User: The target is a DUF1488 domain-containing protein from Oxalobacteraceae.

Target sequence: MIEYKGYRISVSALEQTWGFAFGEWNGAYRIWQTDNPEPIQGVVEGSAPSAYEAERKALRVVKFAIDDAIRRSGEHLRSALQHPDERLVF

Starting minibinder sequence: SELEQDILNARFHAQNMIKLEKEIKKTKSSKKLKQYKKAIGEGVLAIAKLILKHPGHKERFFSIIKETLSAYSEEFYKEVKKLVIEKIKEAQ

The predicted pose of the binder on its target:
Amino acid sequence: MIEYKGYRISVSALEQTWGFAFGEWNGAYRIWQTDNPEPIQGVVEGSAPSAYEAERKALRVVKFAIDDAIRRSGEHLRSALQHPDERLVF
Amino acid sequence: SELEQDILNARFHAQNMIKLEKEIKKTKSSKKLKQYKKAIGEGVLAIAKLILKHPGHKERFFSIIKETLSAYSEEFYKEVKKLVIEKIKEAQ
């Protein structure tokens, strides 16, 4: 488990144990915000040849997603301040 | 925990079954169709084994399978659920 910009991240790897992609791996993630016990969780698209590489890919994907979410929140906040009558309801 | 990892694995199996079902609908080869249907059976068995490993948590596994498969096709979800239940009964 690692912390990244206010999120806690756990990554793991899932092996394809049946079917035509047998022996390949996909990364998986669980992401917690502060006091929410229910994580955002899922499986990264795209396989890797090992568990290690799948986990590293999952971590990179999650960090990019978190960075994007923070950027969008900043952009959303900026937009709300430009239109205060419509966005700032107390 | 091993339970939480196995829940993620069940979602992964369900996602892979969707990919395989899409290949089944695209193929015209009876040989490939037979291979794909056998692979569906392997995916069903993989899910059934996870449920049998955690007998007190069956509802969580069926919930994740429903969430995943129903987003693709309700009919496919119902078919997979039926097969998983059959495999669980065969093991008991």

All structures and binding outcomes here are computed rather than measured.

What does Leu8→Lys do in the binder's first helix?

Model: It is predicted to diminish binding greatly. Leu8 rests against Arg30, Gln41 and Gly42 on the target's strands, whereas the lysine mutant cannot be placed reliably on the target. A plausible reason is that it brings a positive charge near the target's Arg30 while giving up nonpolar packing. The starting design remains the reference, the best so far against which each mutant is compared.

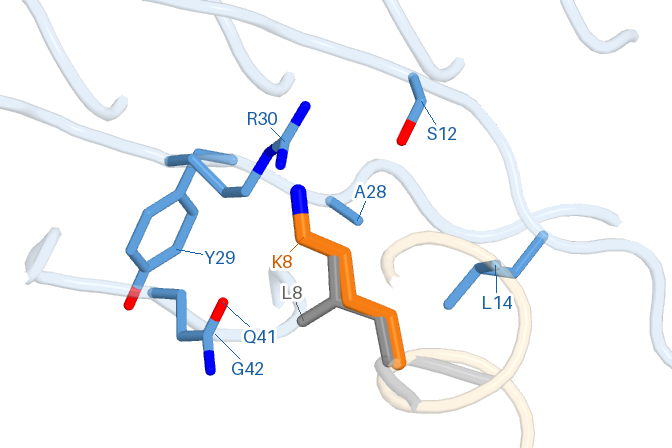
Leu8→Lys is overlaid on the starting pose near target Arg30, Gln41 and Gly42, with the old side chain gray, the new one orange and target residues blue. The close-ups each come from a single predicted structure, whose polar contacts are dashed; the description keeps to bonds found in a majority of the models.

User: What about Phe12→Leu, one turn along that helix?

Model: Predicted affinity increases, and this mutant becomes the reference. Phenylalanine lies against the target's Leu14, Gln16, Asn26 and Val43, and leucine keeps all but Gln16. Nearby, binder Arg11 now reaches target Val43 and binder Asn16 hydrogen-bonds to target Gln16, although binder Leu8 loses target Arg30. The smaller hydrophobic side chain may let the helix settle more comfortably on the strands.

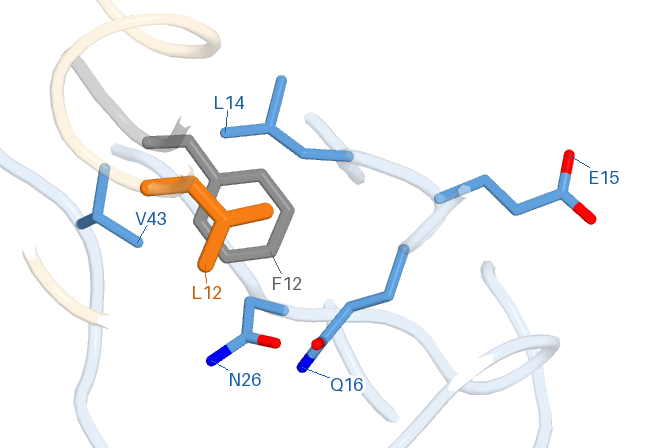
Phe12→Leu is shown with target Leu14, Gln16, Asn26 and Val43.

User: How does Ser1→Trp fare at the binder's amino terminus?

Model: It comes out behind in the prediction, so serine stays. Both side chains only graze the target's Arg30. The large ring finds no new packing, but the contacts do not explain why it does worse.

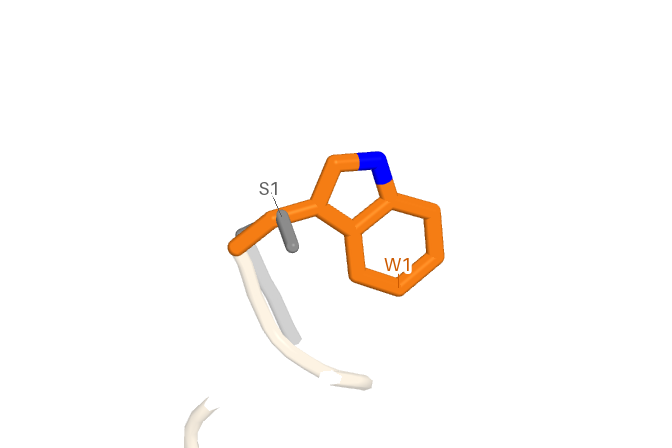
Ser1→Trp is shown with no target residue close enough to draw.

User: And Glu23→Trp, farther along the first helix?

Model: Predicted affinity is about the same, and the substitution is not kept. Tryptophan lies against the target's Phe20, as glutamate already does, and binder Arg11 picks up target Gly42. The carbon portion of glutamate may already supply what packing this spot can use.

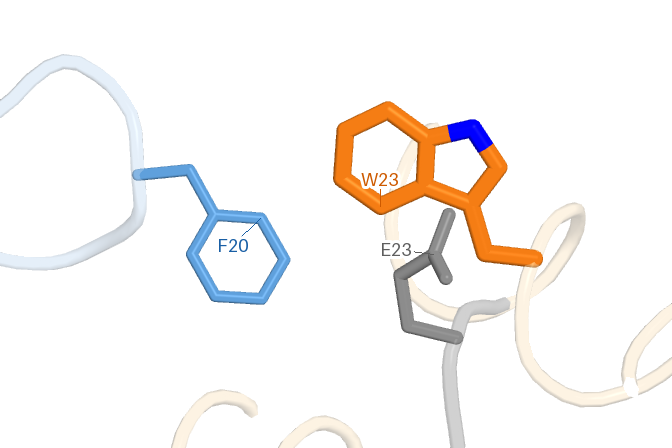
Glu23→Trp is shown beside target Phe20.

User: What happens with Leu8→Trp?

Model: This mutant falls far behind in the prediction and is dropped. In the reference, Leu8 fits against the target's Gln41, Gly42 and Val43, but with tryptophan no dependable bound arrangement emerges. The indole is probably too bulky for the space between helix and strands.

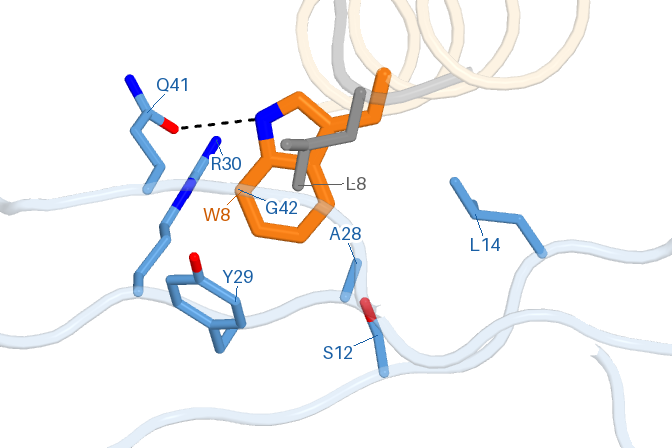
Leu8→Trp is shown with target Leu14, Arg30, Gln41 and Gly42.

User: How does Leu8→Asn compare with the reference?

Model: Predicted affinity decreases, so leucine stays. Asparagine retains the target's Val43 but trades Gln41 and Gly42 for Leu14 and Ala28. Binder Glu4 gains a hydrogen bond to target Gln41 and binder Arg11 touches target Gly42, while binder Gln5 loses its hydrogen bond to target Ser12. Together with lysine and tryptophan, this suggests that position 8 needs both moderate size and nonpolar character.

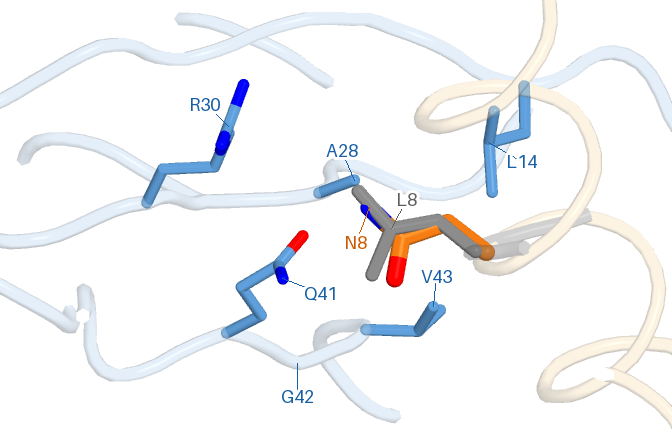
Leu8→Asn is shown among target Leu14, Ala28, Gln41, Gly42 and Val43.

User: What is the effect of Met17→Tyr in the first helix?

Model: The prediction is essentially level, leaving the reference unchanged. Tyrosine takes over methionine's contact with Trp18 in the target's loop. Binder Arg11 gains target Gly42, while binder Leu20 loses its contact with that tryptophan. An aromatic ring seems to be accommodated here without adding any net advantage.

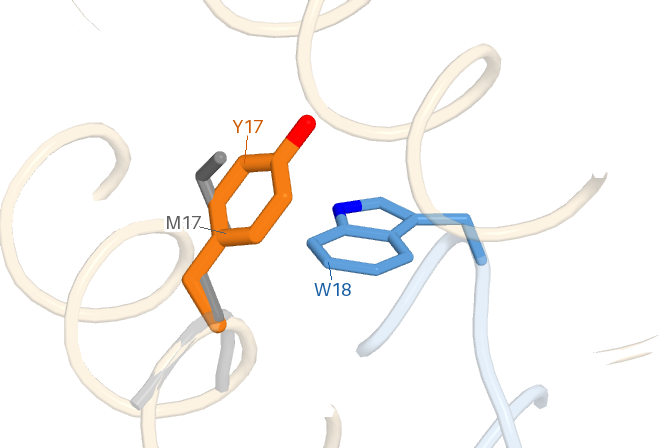
Met17→Tyr is shown next to target Trp18.

User: And Leu20→Arg, a turn farther on?

Model: Predicted affinity decreases sharply, and the mutant is set aside. Leu20 spans the target's Trp18 and Phe20, while the arginine mutant has no trustworthy placement. Those aromatic rings likely favor a compact hydrophobic partner over a long, charged side chain that is costly to shield from water.

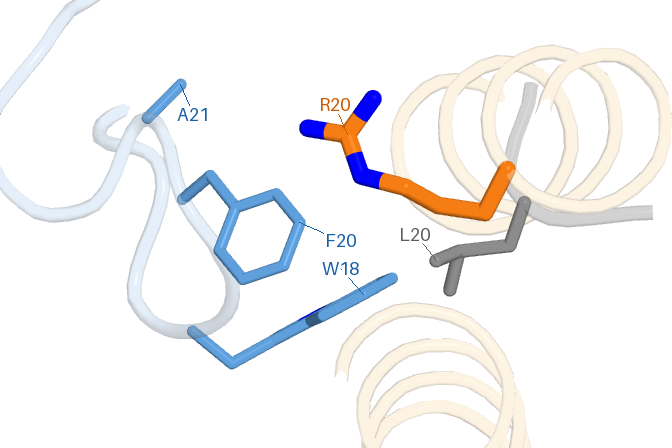
Leu20→Arg is shown with target Trp18, Phe20 and Ala21.

User: Back at binder position 17, what does Met17→Leu do?

Model: It is predicted to boost binding, and it joins Leu12 in the new reference. Leucine sits against the target's Trp18 just as methionine does, so the contacts alone do not account for the gain. Being less flexible than methionine and more compact than tyrosine, it may fit the indole at a lower cost.

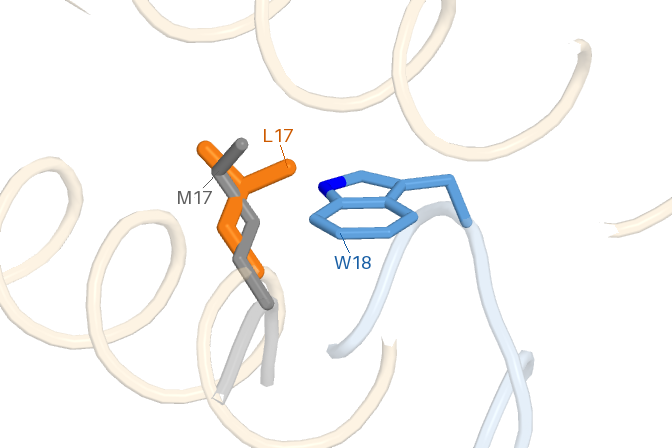
Met17→Leu is shown beside target Trp18.

User: What comes of His13→Gly in the middle of the first helix?

Model: It comes out far behind in the prediction, so histidine is retained. His13 both hydrogen-bonds to the target's Trp18 and leans on it, whereas glycine hardly reaches it. Binder Ala46 now meets that tryptophan, but binder Gln5 loses its hydrogen bond to target Ser12 and binder Glu23 leaves target Phe20. Removing the imidazole probably removes an anchor, and glycine may also loosen the helix.

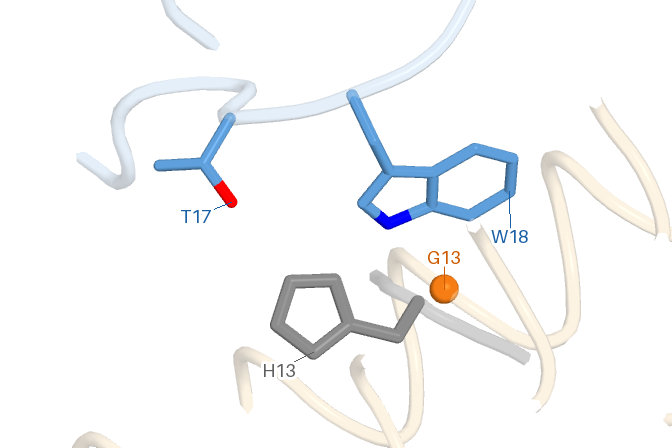
His13→Gly is shown with target Thr17 and Trp18.

User: How about Gln15→Ser on the same helix?

Model: Predicted binding holds steady, and the reference stands. Glutamine only brushes the target's Val43, and the shorter serine has no lasting contact with the target. There appears to be little to lose at this edge of the interface.

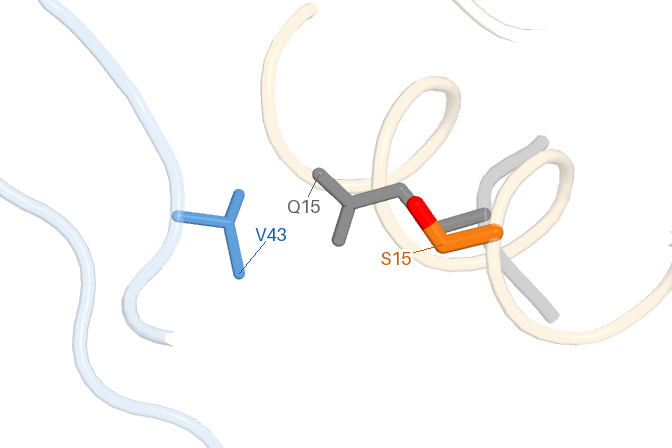
Gln15→Ser is shown near target Val43.

User: What does Lys58→Ala do in the binder's third helix?

Model: It makes no appreciable difference to predicted affinity and is not carried forward. Neither lysine nor alanine engages the target consistently, which is probably why removing the charge matters so little.

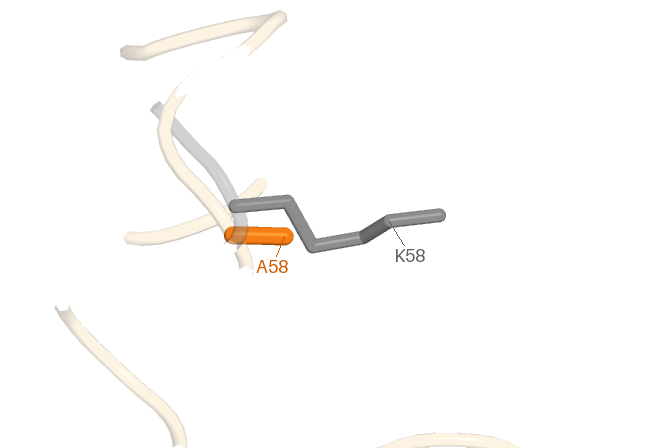
Lys58→Ala is shown with no target residue within drawing range.

User: And the nearby charge reversal, Arg60→Glu?

Model: The mutant roughly ties with the reference in the prediction, so arginine stays. This third-helix position makes no persistent target contact with either charge, suggesting that it lies outside the binding surface.

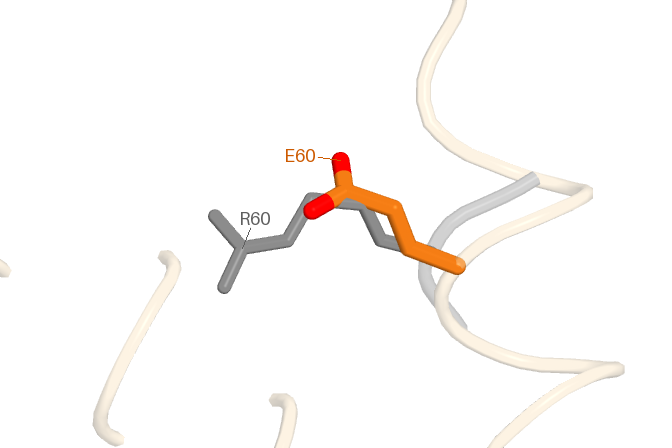
Arg60→Glu is shown without target residues, as none lies close enough.

User: In the second helix, how does Tyr36→Leu fare?

Model: Predicted affinity is about unchanged, and tyrosine is kept. Leucine preserves the packing against the target's Phe20. Binder Gln15 now touches target Val43 and hydrogen-bonds to its backbone, while binder Glu23 loses target Phe20. The contact at position 36 apparently does not require an aromatic ring.

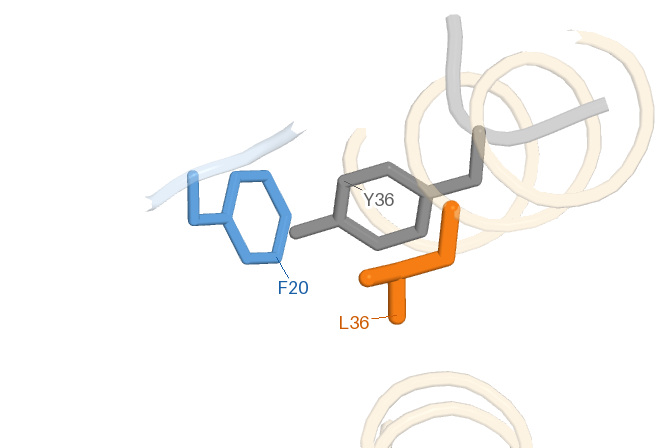
Tyr36→Leu is shown beside target Phe20.

User: What about the smaller side chain of Tyr36→Val?

Model: It also comes out level in the prediction, with no change of reference. Valine still reaches the target's Phe20, though binder Glu23 again loses it. Binder Lys19 forms a salt bridge with target Glu45, and binder Glu42 hydrogen-bonds to the backbone of target Gly19. Position 36 seems tolerant of size, and these added polar contacts bring no net predicted gain.

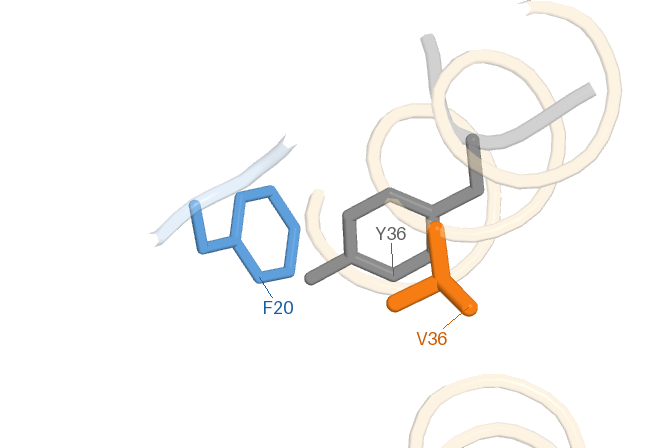
Tyr36→Val is shown next to target Phe20.

User: Returning to the first helix, what does His13→Arg do?

Model: The substitution is predicted to diminish binding severely and is discarded. Histidine hydrogen-bonds and packs with the target's Trp18, but the arginine mutant yields no convincing complex. Since glycine also does poorly, the site probably depends on histidine's particular shape and hydrogen-bonding geometry, which a longer, charged side chain does not reproduce.

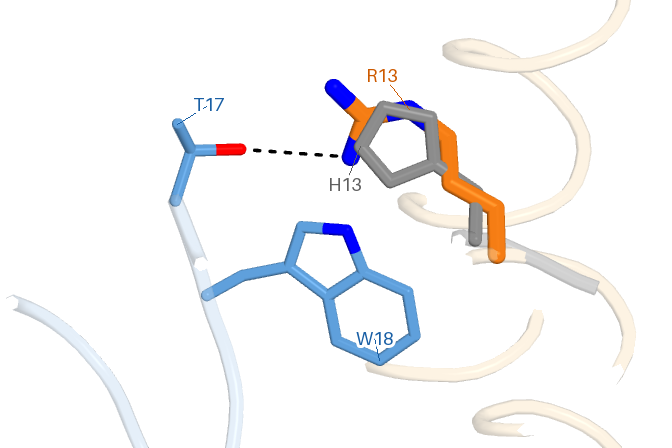
His13→Arg is shown with target Thr17 and Trp18.

User: What happens with Gly43→Met in the binder's second helix?

Model: There is a large decrease in predicted affinity, so glycine stays. Gly43 scarcely meets the target's Trp18, whereas methionine presses against it. Binder Gln15, Lys19 and Ala39 also gain contacts with target Val43, Phe20 and Trp18, respectively. However, target Trp18 loses its hydrogen bond with binder His13 and its packing with binder Asn16, and binder Leu12 comes away from target Val43. Methionine likely crowds the tryptophan out of its preferred seat, at a cost the new contacts cannot repay.

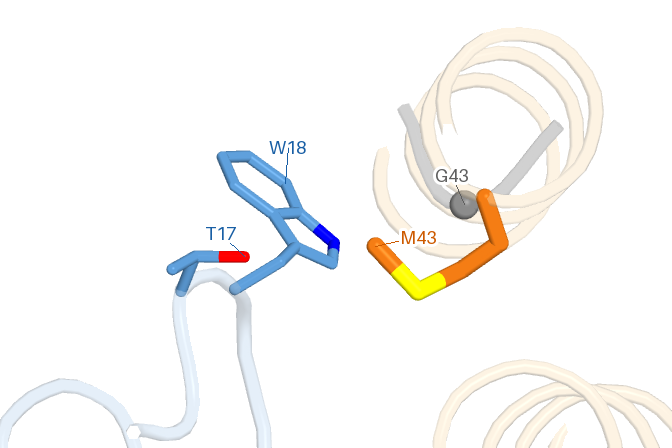
Gly43→Met is shown near target Thr17 and Trp18.

User: And Asn16→Phe in the first helix?

Model: This mutant lands far behind in the prediction and is not adopted. Asn16 hydrogen-bonds to the target's Gln16 while lying against its Trp18, and phenylalanine keeps only the packing. Binder Glu42 gains a hydrogen bond to the backbone of target Gly19, but binder Glu23 loses target Phe20. The missing polar link, the added bulk or both may be responsible.

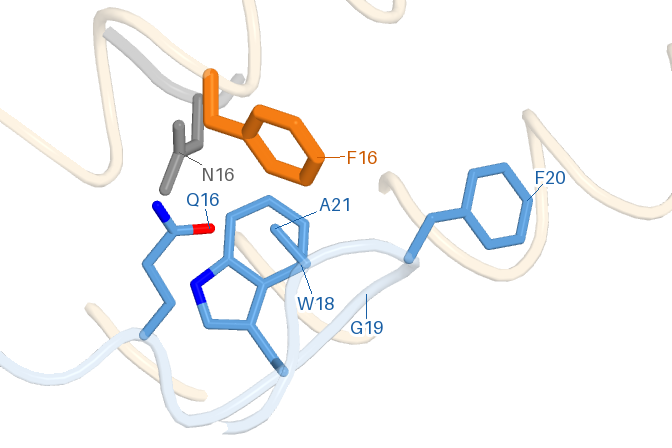
Asn16→Phe is shown with target Gln16, Trp18, Gly19 and Phe20.

User: What does Ala39→Trp do in the second helix?

Model: It comes out ahead in the prediction and becomes the reference. Alanine makes only glancing contact with the target's Trp18, while tryptophan extends across Trp18, Gly19 and Phe20. Its broad ring seems to cover available loop surface without displacing the existing contacts.

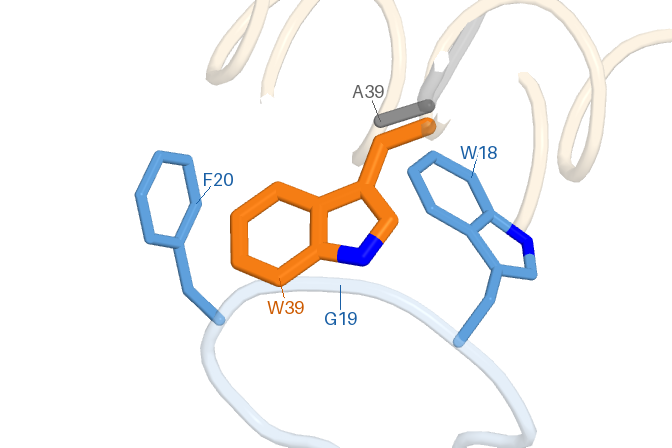
Ala39→Trp is shown with target Trp18, Gly19 and Phe20.

User: Which design is best overall, and what does this target want from a binder?

Model: The best combines Phe12→Leu, Met17→Leu and Ala39→Trp. It comes out far ahead of the starting design in the prediction, with a confidently modelled interface.

Final sequence: SELEQDILNARLHAQNLIKLEKEIKKTKSSKKLKQYKKWIGEGVLAIAKLILKHPGHKERFFSIIKETLSAYSEEFYKEVKKLVIEKIKEAQ

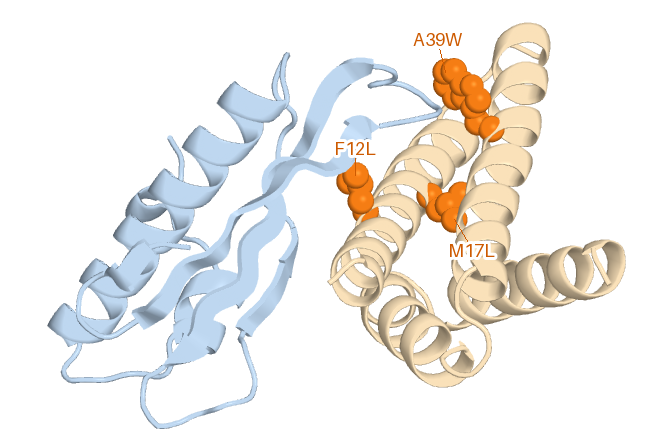
The whole final complex is shown with the target pale blue, the binder pale orange and the substituted side chains Leu12, Leu17 and Trp39 as orange spheres.

The predictions favor a binder that covers both the target's strands and its aromatic loop. On the strands, they favor medium-sized hydrophobic side chains: binder Leu8 against target Gln41 to Val43, and binder Leu12 against target Leu14, Gln16, Asn26 and Val43. Binder Gln5 adds hydrogen bonds to target Ser12 and the backbone of target Ala13.

Toward the loop, they favor binder His13 and Asn16 as polar partners for target Trp18 and Gln16, respectively. Binder Leu17, Leu20 and Trp39 supply hydrophobic cover for the loop's rings, while binder Gly43 appears to leave room for the target's tryptophan. Binder positions 15, 23, 36, 58 and 60 tolerate the substitutions tried.

On the binder, the predictions argue against positive charge at 8 or 20, a polar or very bulky residue at 8, tryptophan at 1, and giving up the hydrogen-bonding residues at 13 and 16. Added bulk is favored where it seems to fill open space, as at 39, and disfavored where it disturbs established contacts, as at 43.